# A nanobody against a Desulfarculus nucleotidyl transferase domain

The target was a polymerase nucleotidyl transferase domain-containing protein from Desulfarculus sp., possibly just one domain of it. Its site combined a largely hydrophobic helical face with a neighbouring strand and several arginines.

Target sequence: MSPQAVNSARAAQELAHRIAPVLRRFGVVRAGLFGSVARGEAGPASDVDLLVEYQPGRRLRLRDLVALHDEVERVAGRKAQVIEYRLLRERIRERVLAEQVPVL

Starting nanobody: EVQLVESGGGLVQTGGSLRLSCTASGSISSLIAMGWYRQVPGTQYELVAGILRNGSITYEDSVKGRFTISRDNAKNTLYLQMNSLKPEDTGMYYCAGYFSKYLGDSWGQGTQVTVSS

The two are predicted to dock like this:
């Protein structure tokens, strides 16, 4: 494993550790980073792409969705996209799941 | 101030489809999320589907795969395509928009959806 790949993996894991407590507060039971951060290709302006699965029966309000998104952006220090696993498009599902860095 | 007007409700048979529409007017640039709630009278409101300004979407578990939320920004209109309807989907459906914890949300007057067996 190259030094660059080790550094990228550590950076993604550190980000995951910062995000995990936020997700637990909002009833997320499974989560993973994907996209450029997970592939080690993120630049300073890259978004954080996050997959989530909510606790079954979790009753969310619009304010909860907004608060979750805002808190993830705050702890990540950058823009974020939060997407549910069950909403992944089939064409990209296998690739995204294979590349993800577990958060929860 | 934002006004939300729903339409598209009605009576359909089990297995049928409806498309709900919600047209937003007023200070719509301040909306950061929109969604559809439903209620059987006397119970709590339930978020059926929500969409954030950045495009993030969520659905209530029982409607996933059957309902699709979408937004037409050119028309300032939110849609809920409801397929494979069941009697359990019967209720008053409200369009809602969220601004912030300080300003709260805005709700439409509701549109009735009734699914017969």

No binding was measured; all structures and outcomes came from a prediction model. Numbering is sequential along each chain, without an antibody scheme.

At the outset, the nanobody's Ala33, Tyr37, Leu47 and Tyr98 surrounded the target's Leu62, while CDR2 reached across to target residues 80–87. Each step modified the parent sequence, meaning the best design up to that point.

## CDR1 and CDR2 around target Leu62

According to the prediction, the A33R+S56A variant of step 1 bound far worse than the parent sequence. The binder's Ala33 had rested on target Leu62, and its Ser56 had hydrogen-bonded to the target's Val82 backbone. No reliable complex emerged; arginine's bulk or the missing hydroxyl could have been responsible.

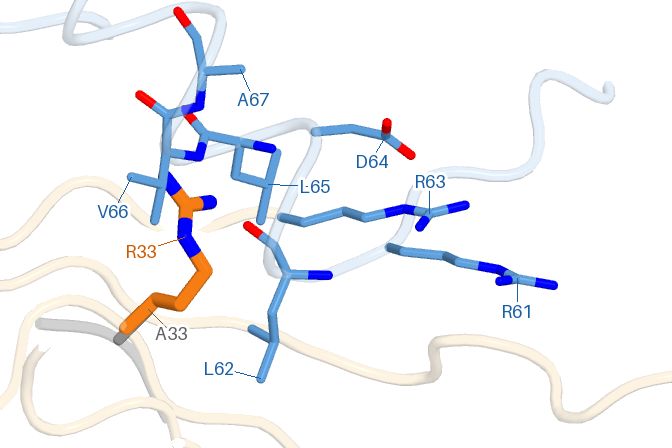
A33R overlaid on the earlier pose near target Leu62 and Val66, with the old side chain gray, the new one orange and target residues blue. These views use one predicted model apiece and draw its polar contacts as dashes; only those that persist from model to model count as bonds in the text.

By the model's reckoning, G50M in step 2 made a far weaker binder. Gly50 of CDR2 had only grazed the target's Leu62 and Leu65, and methionine left the pose uncertain. Although leucines usually welcome a hydrophobic neighbour, there was probably no room for this one.

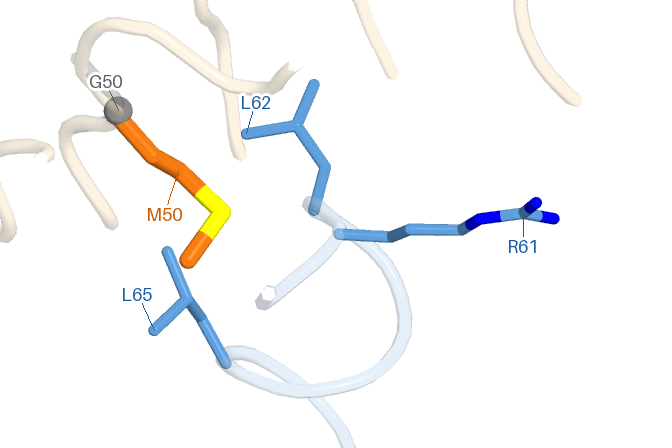
G50M overlaid on the earlier pose, beside target Leu62 and Leu65.

In step 3, A33K+S56Q sharply reduced predicted binding. The model could not place the nanobody with confidence. A long cation seemed a poor substitute for alanine against target Leu62, though glutamine might also have disturbed the bond to target Val82.

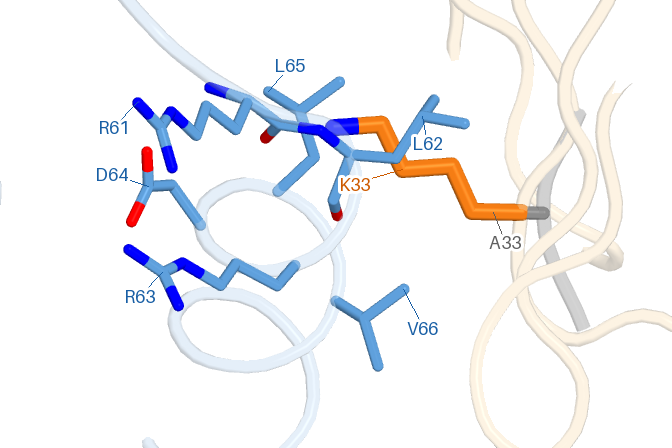
A33K overlaid on the earlier pose, near target Leu62, Arg63 and Val66.

## The target's strand edge and helical face

The I32N+S56D variant of step 4 was predicted to bind better, and it became the parent sequence. The binder's Asn32 lay against target Val66, as isoleucine had. Its Asp56 kept the hydrogen bond to the target's Val82 backbone and added packing against Gln81 and Val82, while its Tyr59 gained a backbone hydrogen bond to target Glu84. A carboxylate is a good acceptor for a backbone amide, but neither substitution was tested alone.

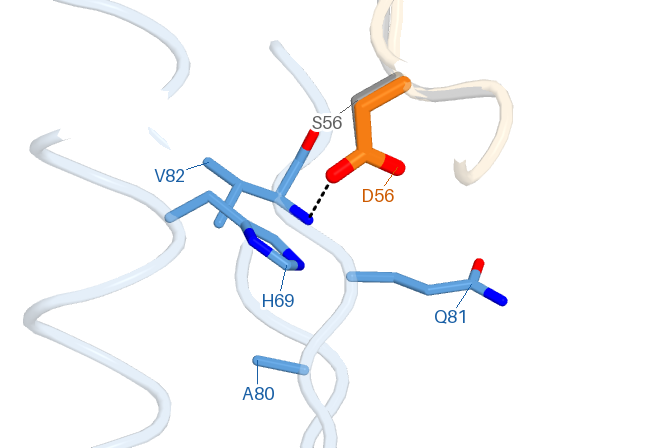
S56D beside target His69, Ala80, Gln81 and Val82.

The model rated Y98D, in step 5, a far weaker binder. The ring of Tyr98 in CDR3 had covered the target's Leu62, Arg63 and Val66, and without it no dependable pose remained. Any attraction between aspartate and that arginine apparently could not replace the broad nonpolar contact.

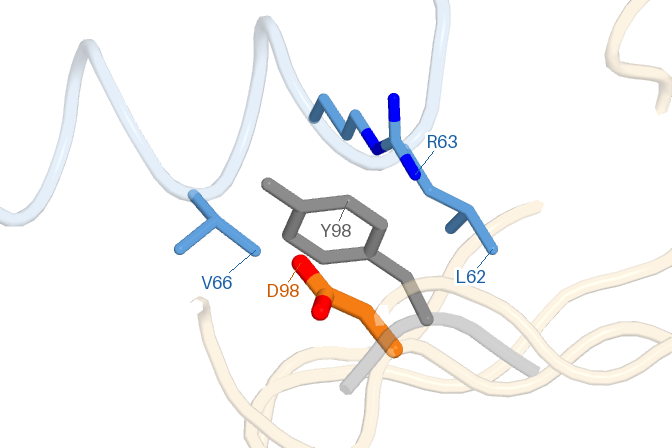
Y98D with target Leu62, Arg63 and Val66.

In step 6, A33P+T58L greatly lowered expected binding. The binder's Thr58 had touched target Leu65 and hydrogen-bonded to target Glu84, a bond leucine cannot make, and proline could have distorted the backbone facing target Leu62. With no trustworthy complex, the two effects could not be separated.

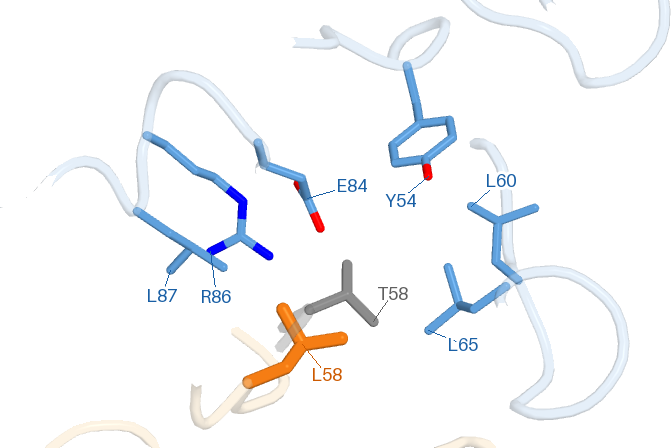
T58L among target Tyr54, Leu65, Glu84 and Arg86.

According to the prediction, I57V+Y98H in step 7 bound worse than the parent sequence. The binder's Val57, like isoleucine, only brushed target Glu84 and Leu87. Its His98 still met target Arg63 and Val66 but no longer Leu62, and its Tyr59 lost the bond to target Glu84. The smaller, more polar ring was a plausible cause.

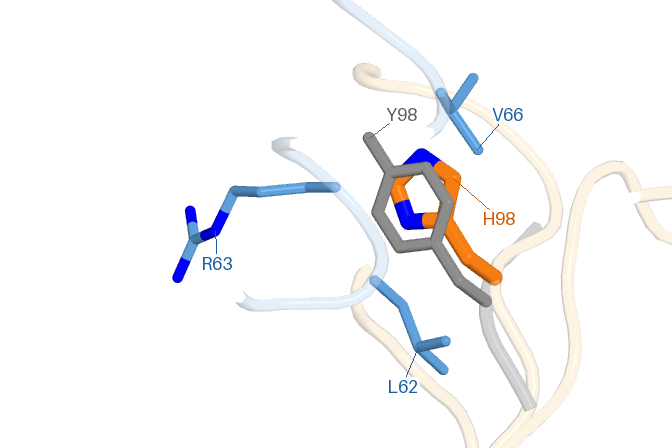
Y98H with target Leu62, Arg63 and Val66.

## CDR2 and its neighbours, from target His69 to Leu87

Step 8, G50A+N54T, gave a weaker binder by the model's reckoning. In the parent sequence, the binder's Asn54 hydrogen-bonded to target His69 and the Ala80 backbone, whereas threonine merely leaned on His69. Binder Lys64 also lost its bond to the target's Arg86 backbone. Ala50 made as little contact as glycine had, so the missing hydrogen bonds offered the likelier explanation.

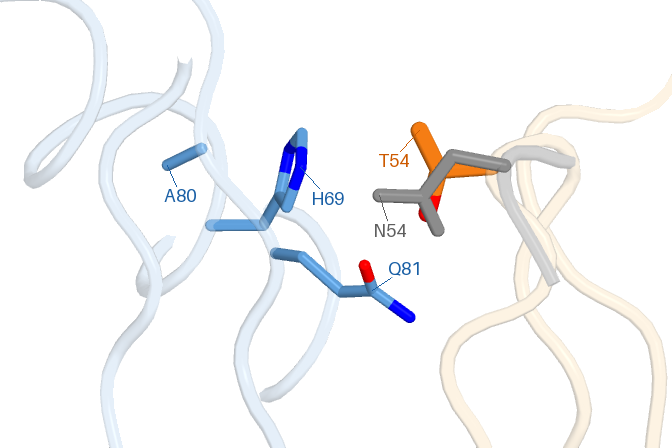
N54T beside target His69, Ala80 and Gln81.

In step 9, T58V+Y98Q reduced predicted binding. The binder's Val58 kept contact with target Leu65 and reached target Tyr54, but gave up the hydrogen bond to Glu84. Its Gln98 retained only target Val66, releasing Leu62 and Arg63. Either loss could have mattered.

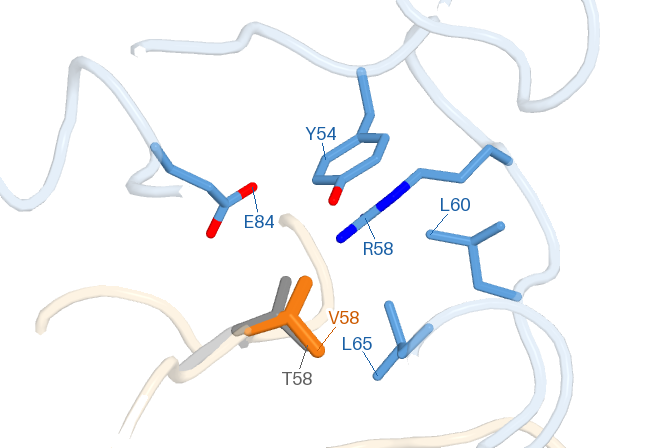
T58V among target Tyr54, Leu60, Leu65 and Glu84.

The A33S+N54D variant of step 10 was predicted to bind far worse. The binder's Ser33 still touched target Leu62, and its Asp54 still bonded to His69, but the bonds to the target's Ala80 backbone and, from binder Tyr59, to Glu84 disappeared. Aspartate lacks asparagine's hydrogen-bond donor and serine put a hydroxyl against a leucine, so both may have contributed.

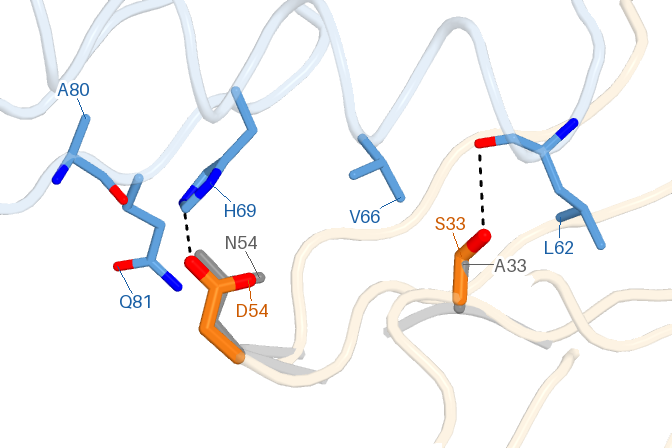
N54D and A33S with target Leu62, Val66, His69 and Ala80.

The model judged G50H+Y59N, in step 11, a far weaker binder and found no convincing pose. The binder's Tyr59 had lain on target Leu87 while its backbone bonded to Glu84 and Arg86. Asparagine removed that ring, and histidine at 50 probably crowded target Leu62 and Leu65, as methionine seemed to.

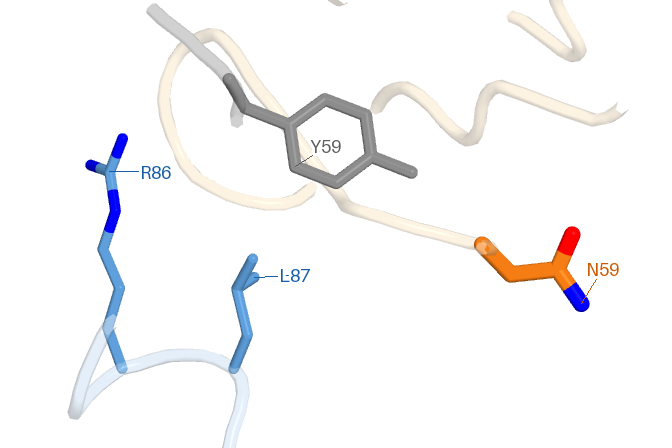
Y59N overlaid on the earlier pose, beside target Arg86 and Leu87.

## CDR1 against the helix

In step 12, A33V alone cut predicted binding severely. Alanine's contact with target Leu62 gave way to an undetermined pose. Valine is uncharged and only modestly larger, which suggested a tight steric limit at this position.

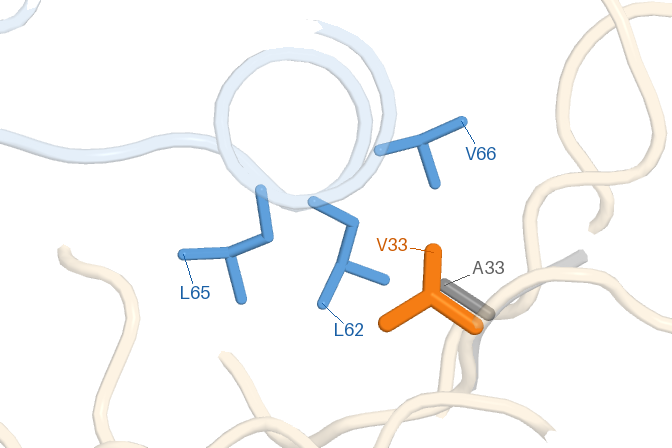
A33V near target Leu62, Leu65 and Val66.

According to the prediction, N32D+A33P in step 13 bound far worse than the parent sequence. The two CDR1 residues had contacted target Val66 and Leu62, and the variant had no reliable placement. Proline again accompanied a large loss, though a charge beside the target's valine may have added to it.

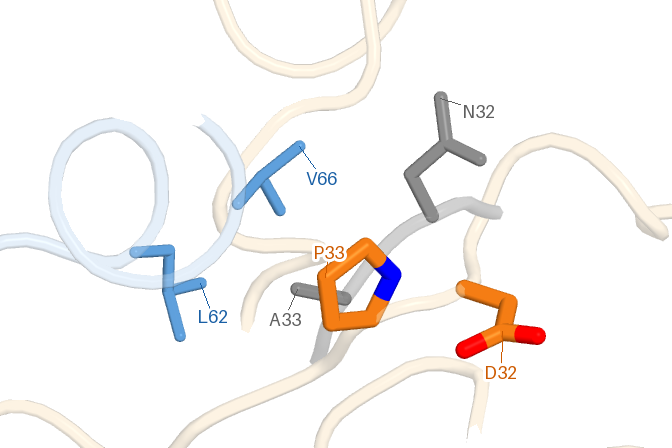
A33P and N32D overlaid on the earlier pose, with target Leu62 and Val66.

## The rim and the binder residues behind it

By the model's reckoning, I57T in step 14 made a weaker binder. Both side chains only skimmed target Glu84 and Leu87, yet binder Leu52 lost contact with target Val66. Isoleucine may have helped shape CDR2, an indirect role that the contacts could not establish.

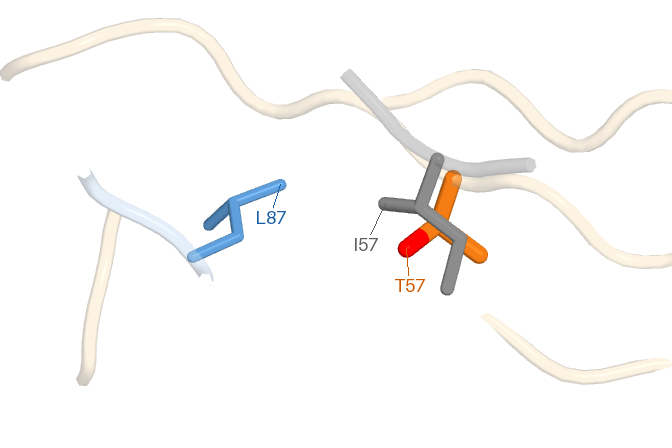
I57T near target Leu87.

In step 15, G104S boosted predicted binding and was carried into the parent sequence. Neither glycine nor serine at this CDR3 position touched the target consistently, and binder Tyr59 actually lost its bond to target Glu84. The contacts did not explain the gain; serine might have stiffened the loop.

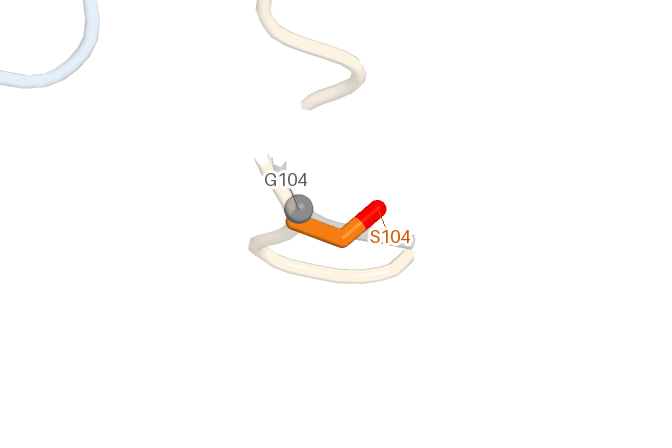
G104S, with no target residue close enough to be drawn.

The S29L+T58K variant of step 16 was predicted to bind better, and both substitutions were kept. Binder position 29 had no lasting target contact before or after. Lys58 traded threonine's hydrogen bond to target Glu84 for packing across the target's Tyr54, Leu65 and Glu84, despite the like charge of Arg86 nearby. Binder Leu103 gained a backbone hydrogen bond to target Arg63, while binder Lys64 left target Leu87. Lysine's long aliphatic stem may have suited this patch, but its contribution was not isolated.

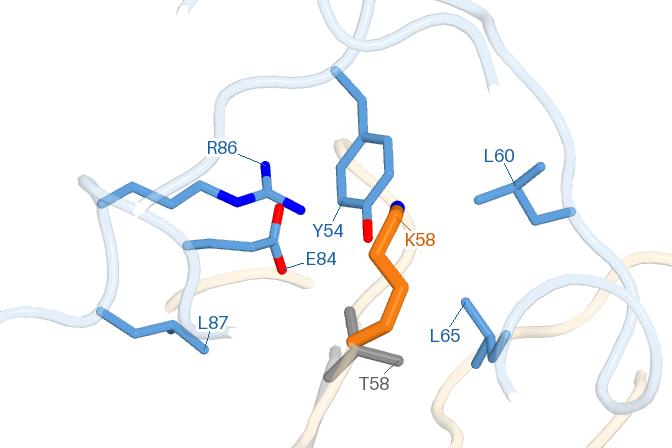
T58K among target Tyr54, Leu65, Glu84 and Arg86.

The model rated A33V+I57N, in step 17, far weaker than the parent sequence and could not settle on a complex. Valine facing target Leu62 had already caused a large drop by itself, so any effect of asparagine near target Glu84 and Leu87 was obscured.

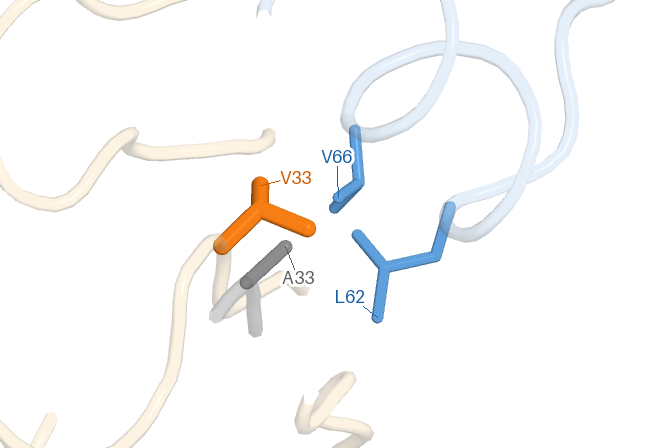
A33V beside target Leu62 and Val66.

## The whole interface

The best design came from step 16 and carried S29L+I32N+S56D+T58K+G104S. It was predicted to bind far better than the starting nanobody, with a confidently modelled interface.

Final sequence: EVQLVESGGGLVQTGGSLRLSCTASGSILSLNAMGWYRQVPGTQYELVAGILRNGDIKYEDSVKGRFTISRDNAKNTLYLQMNSLKPEDTGMYYCAGYFSKYLSDSWGQGTQVTVSS

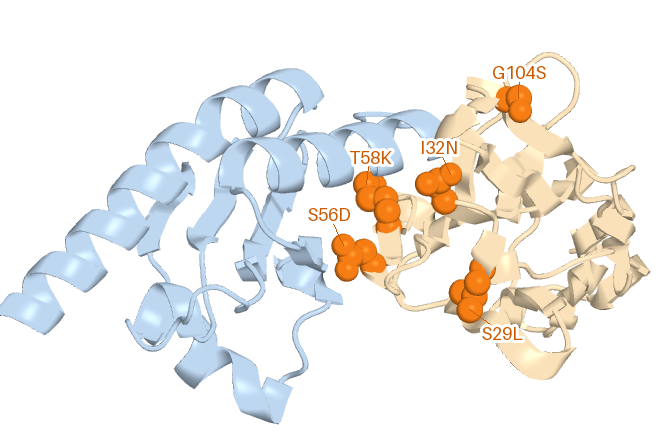
The final complex, with the target pale blue, the binder pale orange and side chains that differ from the start as orange spheres.

The predictions favored a close fit around target Leu62, with small binder residues at Ala33 and Gly50, framework Tyr37 and Leu47 alongside, and the large ring of Tyr98 spanning the target's Leu62, Arg63 and Val66. Every variant that altered position 33, 50 or 98 fared worse, although only A33V, G50M and Y98D were tested singly.

Toward the strand, they favored polar CDR2 side chains matched to the target's backbone: Asn54 bridging target His69 and Ala80, and Asp56 at target Val82. Binder Lys58 lay across target Tyr54, Leu65 and Glu84, and binder Tyr59 covered target Leu87. In the final model, the binder's Asp61 and Asp105 formed salt bridges with target Arg86 and Arg63, respectively, though neither was varied. Away from direct contact, serine was preferred to glycine at binder position 104, and isoleucine to threonine at 57. Above all, the predictions argued against adding bulk at 33 or 50, or replacing Tyr98 with a smaller polar residue.